# Antibody variants against a PTS EIIB domain

The target is a PTS EIIB type-1 domain-containing protein from Bacillota.

Target sequence: MAYKELARKIVENVGGKENVRSVVHCITRLRFKLKDEGKANTEVLKNMDGVVTVMKSGGQYQVVIGNHVPDVFEAVVKEGGFETSTSQSPEDDSNDSDQSLLSRAIDTI

Starting antibody Fv, numbered sequentially along each chain: VH: QVQLVQSGAEVKKPGASVKVSCKAFGYTDDYAFIHWVRQAPGQGLEWVGWIFPLNGTAKYAQKFQGRVTMTRDTSISTAYMELSRLRSDDTAVYYCARQELDTTEGGKEVWGQGTMVTVSS VL: DIQMTQSPSSVSASVGDRVTIACRASQDISKYLNWYQQRPGKAPQLLIYAASNLESGVPSRFSGSGSGTDFTLTINSLQPEDFATYYCQQELLGLLTFGGGTKLEIK

Here is the predicted structure of the unmutated complex.
Amino acid sequence: MAYKELARKIVENVGGKENVRSVVHCITRLRFKLKDEGKANTEVLKNMDGVVTVMKSGGQYQVVIGNHVPDVFEAVVKEGGFETSTSQSPEDDSNDSDQSLLSRAIDTI
Amino acid sequence: QVQLVQSGAEVKKPGASVKVSCKAFGYTDDYAFIHWVRQAPGQGLEWVGWIFPLNGTAKYAQKFQGRVTMTRDTSISTAYMELSRLRSDDTAVYYCARQELDTTEGGKEVWGQGTMVTVSS
Amino acid sequence: DIQMTQSPSSVSASVGDRVTIACRASQDISKYLNWYQQRPGKAPQLLIYAASNLESGVPSRFSGSGSGTDFTLTINSLQPEDFATYYCQQELLGLLTFGGGTKLEIK
């Protein structure tokens, strides 16, 4: 699958699945909350086919994918074993997408 | 309304370089691709590459690796494509196109008028 | 690189006809296939993105279908302004490839 290898490399280069607190997406970006941003290989990610750039904003490590981000996100969730969050608490709603609620990593206490 | 205006036609000798500009007018932001696409006379479209003006990241088609450089000057809303070691088969119209990333709807792709580059002895 | 094959390379048709143009990718590109129209002497214009979505302002007589490797552009009830060259273009992983084009000529 075209996105499986890209997703594997993304998870590896954000510091591995153990380094991911959560991941969501908006229209064009994967938005990671990482345990340690120093473990991420930003320059490797910026040079990957399928990645436009990396941005750090709002406490998020953002990997810009473009319009195919929903398919890449699905592959990232599968690759990292991240669970979609069931919303049992108030949601941080943004202008991006409600889909962000389905894909949060469960590894926080 | 966004408009893209490109620099004028160029005539070059083999071995030279050419730098084509693409200036955006109207409301624009840097969260968009600027693509470069060329078309040799009587031929089809060929993608050269894109630049992402927000941070200057660029990707090039394999055919052009090592000969093309895409840059931008965000203070004047202008993107550039420079092609070096020109050959006669680089003769083409070179288009720039702006593709916005921050939309789920269409209507955000705009093309420049094209720049004819002629490479001849 | 992903190669895009269009067929036919040209087609002659009359105003009011229905025309179908095919595009095949050398590998699975999911839905990441666009269609462009180029009138003589003009820059290309996006018609359809993500295989089947009409660009803003494009008449509803244009439609696209397909996924994976096989894609189709259909023009219902041709109008005089539809006589142009049509290109498919893939954008999987942000790397673009155009098809060879299909010239639609008036009969």

All structures and binding outcomes below are computational predictions, and none has been measured.

## Round 1: heavy-chain Leu101Asp

Heavy-chain Leu101Asp, in CDR-H3, is predicted to bind much more weakly than the starting design, which remains the current lead. The leucine only grazes target Ile27, Thr28, Val64, Gly66 and Asn67, yet with aspartate the antibody cannot be placed reliably. A plausible reason is that a carboxylate would shed water against this uncharged patch without finding a compensating charge.

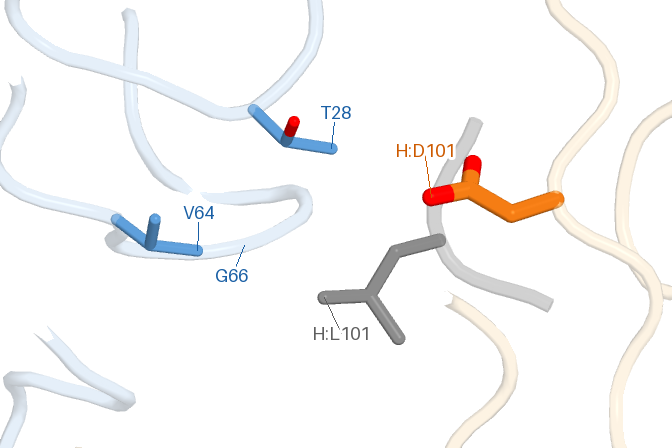
Heavy-chain Leu101Asp is overlaid on the lead's pose, with the old side chain gray, the new one orange, and target Thr28, Val64 and Gly66 blue. The close-ups each come from a single predicted structure, whose polar contacts are dashed; the description keeps to bonds found in a majority of the models.

## Round 2: heavy-chain Leu101Thr

With heavy-chain Leu101Thr, predicted binding is again far weaker. Leucine's light contacts give way to a complex with no dependable pose. Threonine is neutral, so charge cannot explain both results. Both replacements are shorter and more polar than leucine, suggesting that hydrophobic reach matters here.

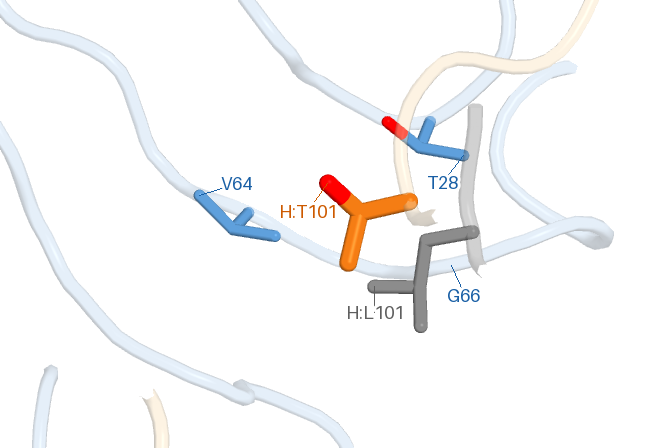
Heavy-chain Leu101Thr is shown beside target Thr28, Val64 and Gly66.

## Round 3: light-chain Leu93Ile

Light-chain Leu93Ile, in CDR-L3, leaves predicted binding essentially unchanged and is not adopted. Both isomers rest against target Tyr3 and form a backbone-to-backbone hydrogen bond with target Gly50. Isoleucine gives up the packing against Gly50, while light-chain Leu92 gains a backbone hydrogen bond to target Tyr3. These small changes may offset each other.

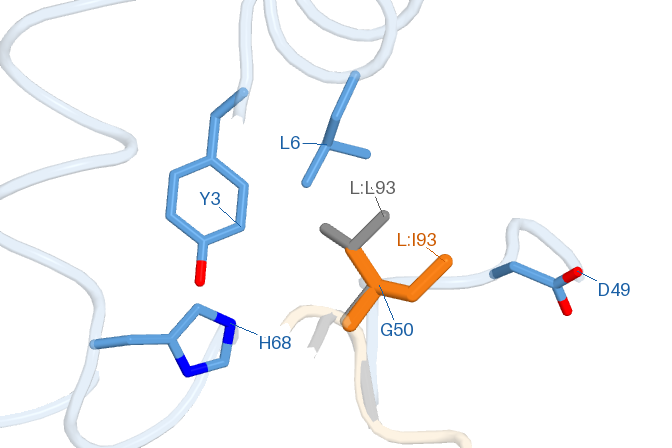
Light-chain Leu93Ile appears with target Tyr3, Leu6, Asp49, Gly50 and His68.

## Round 4: heavy-chain Phe52Val/Leu101Asp

Heavy-chain Phe52Val/Leu101Asp is predicted to destabilize the complex severely. In the lead, Phe52 of CDR-H2 lies against the target strand at Val52 and Thr53, while heavy-chain Leu101 brushes the patch around target Thr28. The variant has no trustworthy pose. Leu101Asp alone already had that effect, so this round says little about the valine.

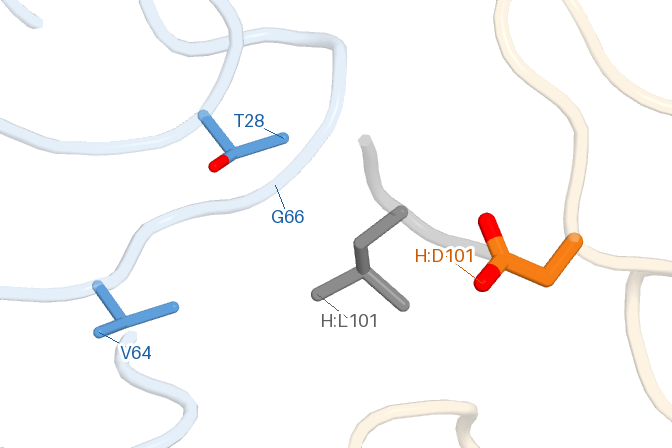
Heavy-chain Leu101Asp is superimposed on the lead's pose near target Thr28, Val64 and Gly66.

## Round 5: heavy-chain Phe33Leu

Heavy-chain Phe33Leu, in CDR-H1, is expected to be a stronger binder and becomes the current lead. Phenylalanine packs against target Val52, whereas leucine hardly reaches it. Elsewhere, light-chain Leu93 gains contact with target Asp49.

The reduced local contact does not explain the gain. Heavy-chain Trp50 and Phe52 also press on target Val52, so one possibility is that a smaller residue relieves crowding among the rings.

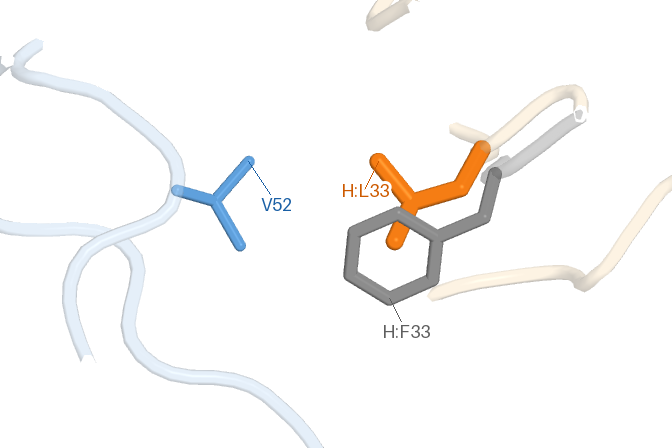
Heavy-chain Phe33Leu is shown next to target Val52.

## Round 6: heavy-chain Asn55Asp

Heavy-chain Asn55Asp, in CDR-H2, is predicted to bind more tightly and joins Phe33Leu in the lead. Both side chains hydrogen-bond to target Thr53, so the contacts alone do not account for the difference. Aspartate has nearly the same shape as asparagine but carries a negative charge. It may accept a stronger hydrogen bond, or benefit from the positive charge of nearby target Lys46.

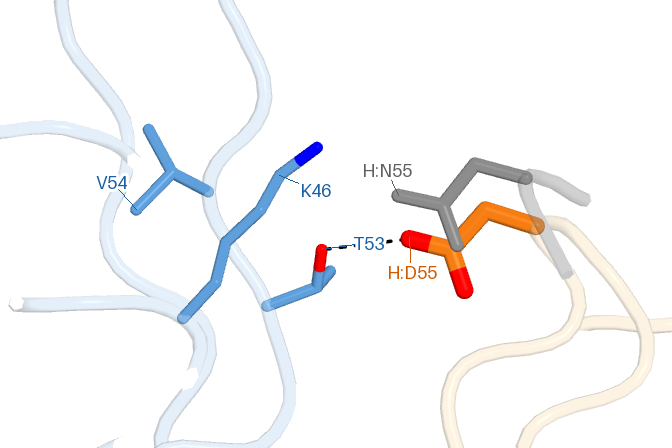
Heavy-chain Asn55Asp is drawn with target Lys46, Thr53 and Val54.

## Round 7: heavy-chain Thr57Trp/Asp102Asn

Heavy-chain Thr57Trp/Asp102Asn is predicted to stabilize the complex, and both mutations are carried forward. In CDR-H2, Thr57 only skims target Lys46, Val52 and Thr53. Tryptophan packs against the target's helical Lys46 and Asn47 and hydrogen-bonds to the Lys46 backbone, a natural role for a broad ring bearing an NH donor.

In CDR-H3, Asp102 has a faint contact with target Ile27, while asparagine has no persistent partner. Heavy-chain Leu101 also loses a backbone hydrogen bond to target Thr28. The tryptophan contacts are suggestive, but this round cannot separate the two mutations.

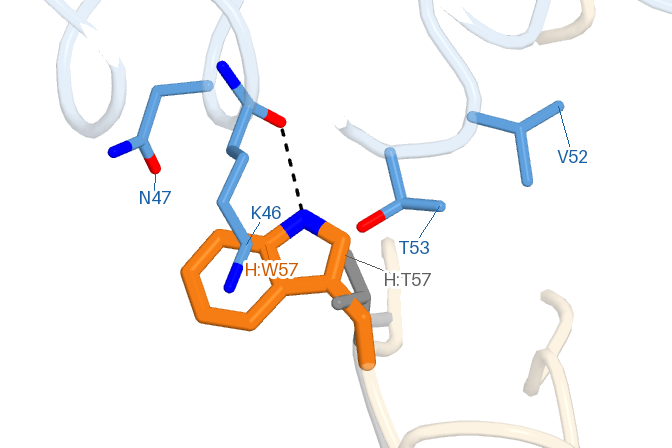
Heavy-chain Thr57Trp appears with target Lys46, Asn47, Val52 and Thr53.

## Round 8: heavy-chain Trp57Phe/Thr104Leu

Predicted binding is much weaker for heavy-chain Trp57Phe/Thr104Leu. Phenylalanine still covers target Lys46 and Asn47 but cannot donate the hydrogen bond. In CDR-H3, Leu104 keeps threonine's contact with target Ile27 and adds target Pro70.

Heavy-chain Leu101 regains its backbone bond to target Thr28, but heavy-chain Tyr31 loses both its hydrogen bond and its packing with target Arg29, and heavy-chain Leu54 leaves target Met55. The losses apparently outweigh the gains, though neither mutation can be singled out here.

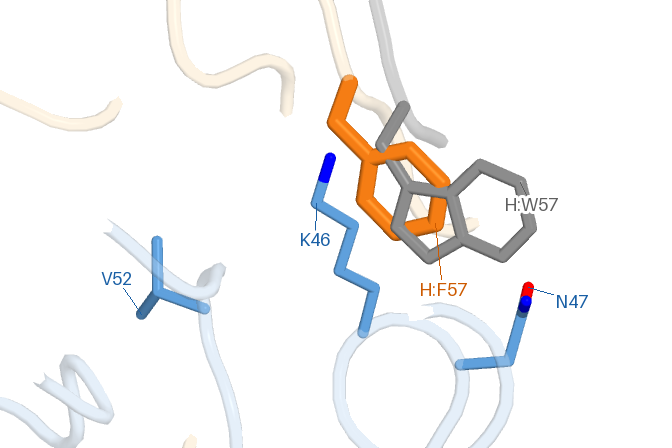
Heavy-chain Trp57Phe is shown beside target Lys46, Asn47 and Val52.

## Round 9: heavy-chain Lys59Tyr/light-chain Leu93His

Heavy-chain Lys59Tyr/light-chain Leu93His is expected to be a far weaker binder. In the lead, Lys59 of CDR-H2 hydrogen-bonds to the backbone of target Lys46, Met48 and Val51 and leans on Asn47. Light-chain Leu93 meets target Tyr3, Asp49 and Gly50.

No reliable pose emerges for the variant. A tyrosine hydroxyl is unlikely to replace an ammonium group serving three carbonyls, and histidine makes a packing position more polar. Either could be responsible.

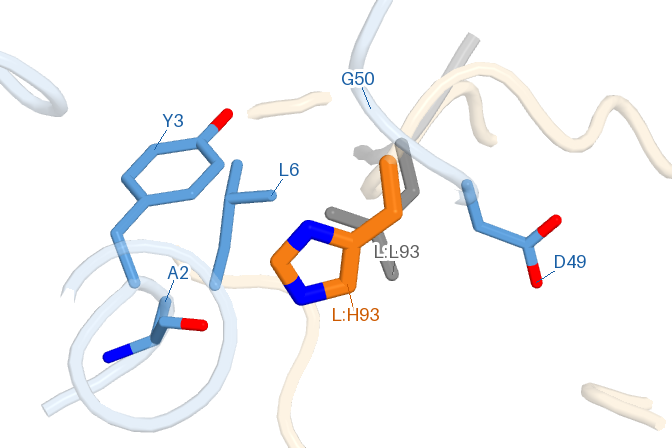
Light-chain Leu93His is laid onto the lead's pose among target Ala2, Tyr3, Leu6, Asp49 and Gly50.

## Round 10: heavy-chain Tyr27Pro/Phe52Arg

Heavy-chain Tyr27Pro/Phe52Arg is predicted to destabilize the complex greatly. Heavy-chain Phe52 covers target Val52 and Thr53, while Tyr27 of CDR-H1 has no lasting target contact. The variant's placement is too uncertain to assign new contacts. Arginine may bring a charge against the nonpolar valine, or proline may distort CDR-H1, and the two effects cannot be told apart.

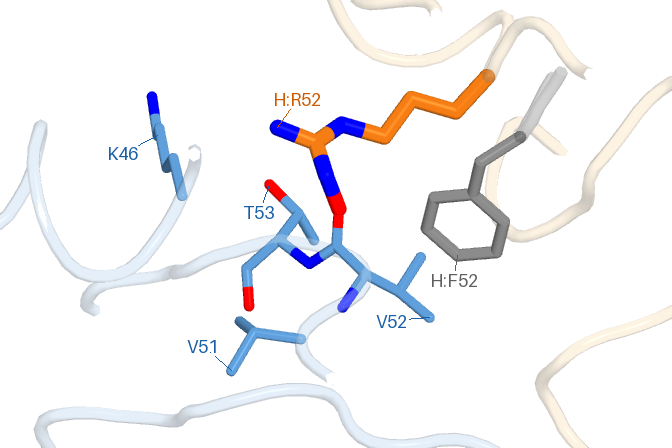
Heavy-chain Phe52Arg is drawn with target Lys46, Val51, Val52 and Thr53.

## Round 11: light-chain Tyr32Leu

With light-chain Tyr32Leu, in CDR-L1, the antibody is predicted to bind far more weakly. Tyrosine packs against target Tyr3 and His68 and hydrogen-bonds to Asp71, whereas leucine merely brushes the first two. The pose shifts, heavy-chain Lys59 loses its packing with target Asn47, and light-chain Leu92 loses the backbone bond it makes to target Tyr3 in the current lead. The tyrosine therefore seems to help orient the whole Fv.

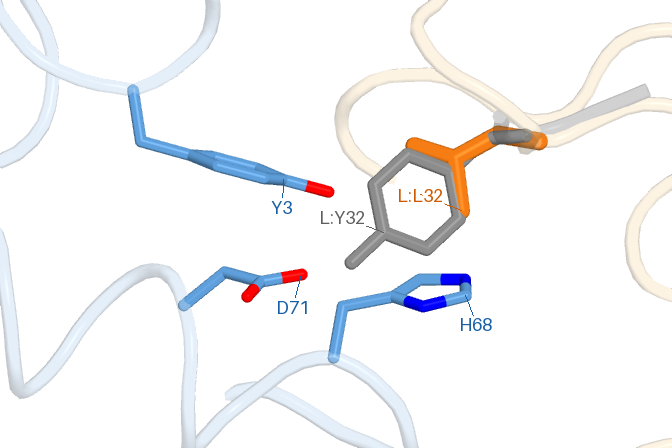
Light-chain Tyr32Leu appears beside target Tyr3, His68 and Asp71.

## Round 12: heavy-chain Lys59Phe/light-chain Glu91Tyr

Heavy-chain Lys59Phe/light-chain Glu91Tyr makes predicted binding much weaker. In the lead, the lysine bonds to three target backbone groups and Glu91 of CDR-L3 rests against target His68. The variant yields no credible pose. Phenylalanine's side chain cannot donate those bonds, and tyrosine may be too bulky beside His68, but their separate costs are unknown.

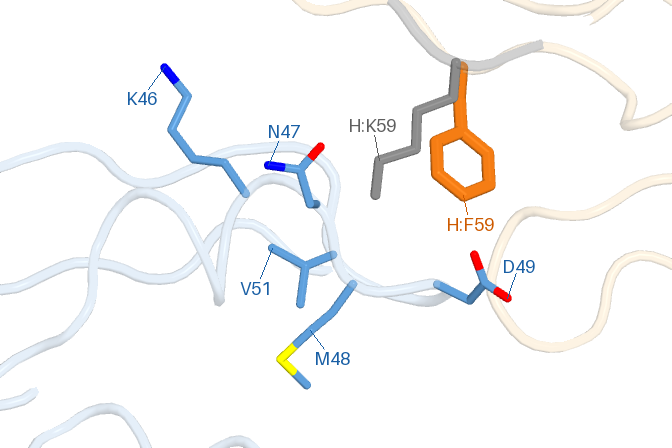
Heavy-chain Lys59Phe is overlaid on the lead's pose with target Lys46, Asn47, Met48, Asp49 and Val51.

## Round 13: heavy-chain Lys59Pro

Heavy-chain Lys59Pro is expected to be a much weaker binder. It removes the ammonium group that bonds to the backbone of target Lys46, Met48 and Val51, and the complex can no longer be modelled with confidence. Proline may also disturb the antibody's backbone. Still, all three variants lacking this lysine fare alike, which supports a role as an anchor where the target helix gives way to a loop.

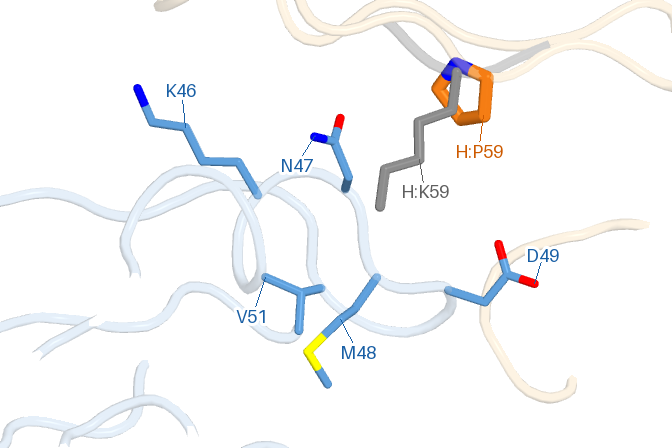
Heavy-chain Lys59Pro is shown with target Lys46, Asn47, Met48, Asp49 and Val51.

## Round 14: heavy-chain Asp55Arg

For heavy-chain Asp55Arg, predicted binding is far weaker. In the current lead, aspartate both hydrogen-bonds to and packs against target Thr53. Arginine lies against target Met55 instead, while heavy-chain Leu54 loses that methionine and heavy-chain Tyr31 loses its packing with target Thr28. Together with round 6, this suggests that the position suits a short hydrogen-bond acceptor, preferably a negative one.

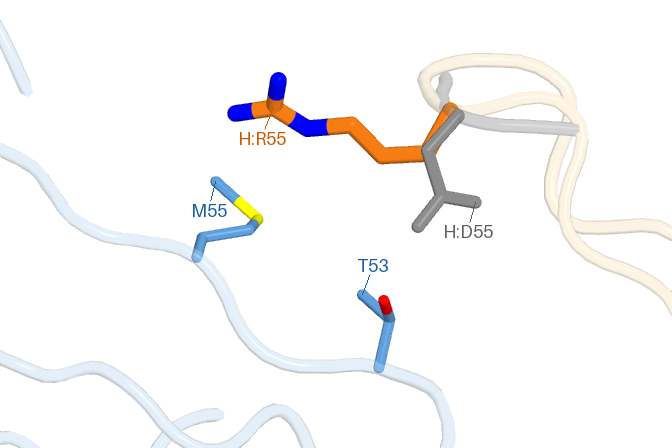
Heavy-chain Asp55Arg is drawn near target Thr53 and Met55.

## Round 15: light-chain Tyr32Glu

Light-chain Tyr32Glu is predicted to destabilize the complex sharply. Glutamate keeps contact with target His68 and hydrogen-bonds to target Tyr3, but lacks tyrosine's packing against Tyr3 and its bond to Asp71. Light-chain Leu93 picks up target Leu6, while light-chain Leu92 loses its backbone bond to target Tyr3.

Repulsion from target Asp71 may contribute. Since neutral leucine also fares poorly, however, losing the ring and its hydroxyl is the likelier common cause.

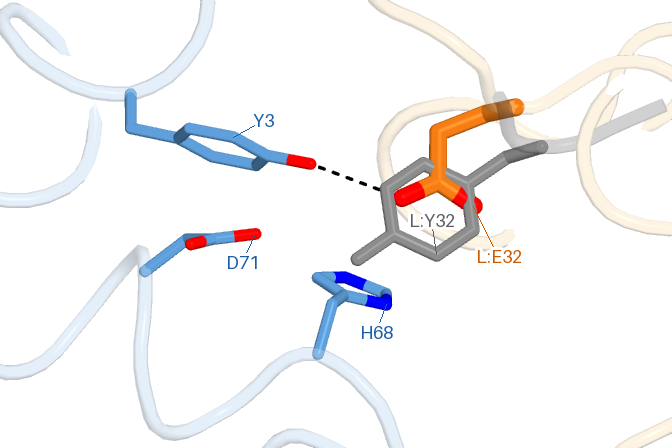
Light-chain Tyr32Glu appears with target Tyr3, His68 and Asp71.

## Round 16: heavy-chain Thr104Val

Heavy-chain Thr104Val is predicted to bind about as tightly as the current lead, which is retained. Both residues sit against target Ile27. Valine has nearly threonine's shape, with a methyl in place of the hydroxyl, so that hydroxyl appears to add little.

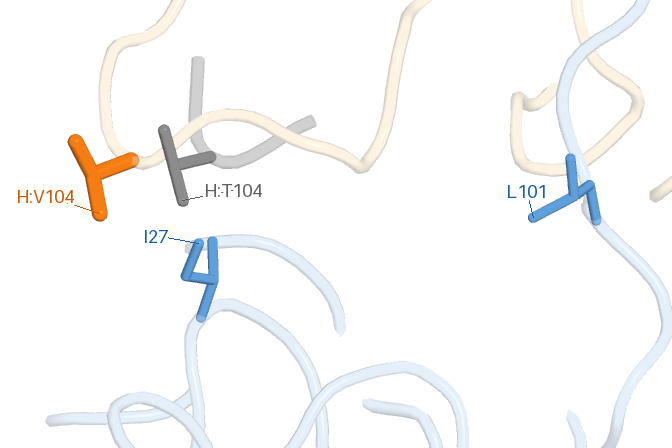
Heavy-chain Thr104Val is shown with the target's Ile27 and Leu101.

## Round 17: heavy-chain Trp50Ile

Heavy-chain Trp50Ile, in CDR-H2, is expected to be a far weaker binder. Tryptophan presses on target Val52, whereas isoleucine makes no consistent target contact, and the pose moves. Heavy-chain Leu33 and Leu101 gain packing with target Val52 and Thr28, respectively. However, heavy-chain Tyr31 and Asp55 lose packing with target Thr28 and Thr53, and heavy-chain Lys59 loses its bond to the target Lys46 backbone. The large ring probably holds the spacing that these neighbors need.

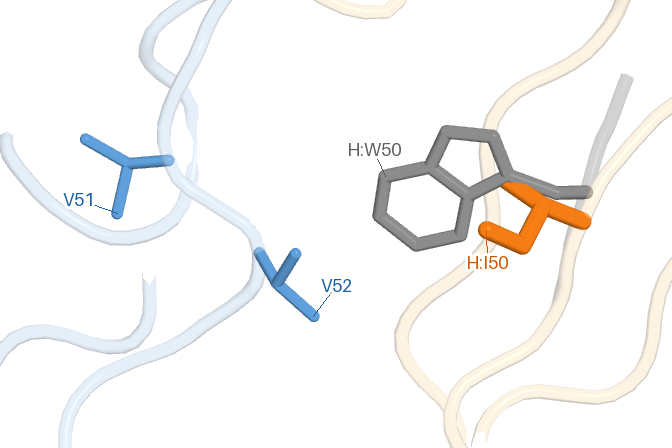
Heavy-chain Trp50Ile is drawn beside target Val51 and Val52.

## Round 18: heavy-chain Trp57Phe

On its own, heavy-chain Trp57Phe is predicted to bind more weakly. Packing against target Lys46 and Asn47 survives, but the hydrogen bond to the Lys46 backbone disappears and the pose shifts. This suggests that tryptophan's NH, perhaps along with its larger ring, contributes. The penalty is smaller than in round 8, implying that Thr104Leu adds a cost in that combination.

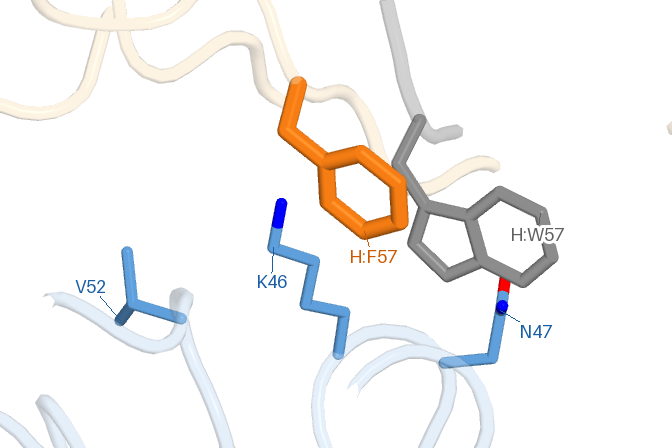
Heavy-chain Trp57Phe appears next to target Lys46, Asn47 and Val52.

## The best design

The best design is the lead from round 7, carrying heavy-chain Phe33Leu/Asn55Asp/Thr57Trp/Asp102Asn and an unchanged light chain. Its predicted binding is far stronger than that of the starting design, and its interface is modelled with confidence.

Final sequence: VH: QVQLVQSGAEVKKPGASVKVSCKAFGYTDDYALIHWVRQAPGQGLEWVGWIFPLDGWAKYAQKFQGRVTMTRDTSISTAYMELSRLRSDDTAVYYCARQELNTTEGGKEVWGQGTMVTVSS VL: DIQMTQSPSSVSASVGDRVTIACRASQDISKYLNWYQQRPGKAPQLLIYAASNLESGVPSRFSGSGSGTDFTLTINSLQPEDFATYYCQQELLGLLTFGGGTKLEIK

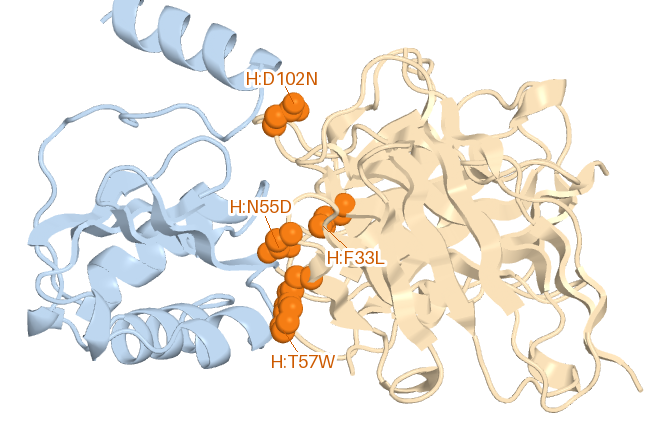
The whole final complex shows the target in pale blue and the antibody in pale orange, with side chains that differ from the start as orange spheres.

## What this target wants from a binder

The predictions favor a CDR-H2 that combines packing with hydrogen bonds along the target from Lys46 to Met55. Heavy-chain Lys59 and Trp57 supply donors to the target backbone, while a short acceptor, heavy-chain Asp55, suits target Thr53. Around target Val52, the favored heavy-chain arrangement is a large Trp50 with the smaller Leu33. Heavy-chain Phe52 packs there too, although it is never varied alone.

Elsewhere, the predictions favor light-chain Tyr32, whose ring and hydroxyl span target Tyr3, His68 and Asp71, and hydrophobic heavy-chain Leu101, despite its sparse contacts. Heavy-chain Tyr31 engages target Thr28 and Arg29 but is not tested directly. Light-chain position 93 accepts leucine or isoleucine, and heavy-chain position 104 accepts threonine or valine.

The predictions argue against short polar residues at heavy-chain 101, a long positive side chain at heavy-chain 55, removing the donors at heavy-chain 57 or 59, and giving up the aromatic rings at heavy-chain 50 or light-chain 32.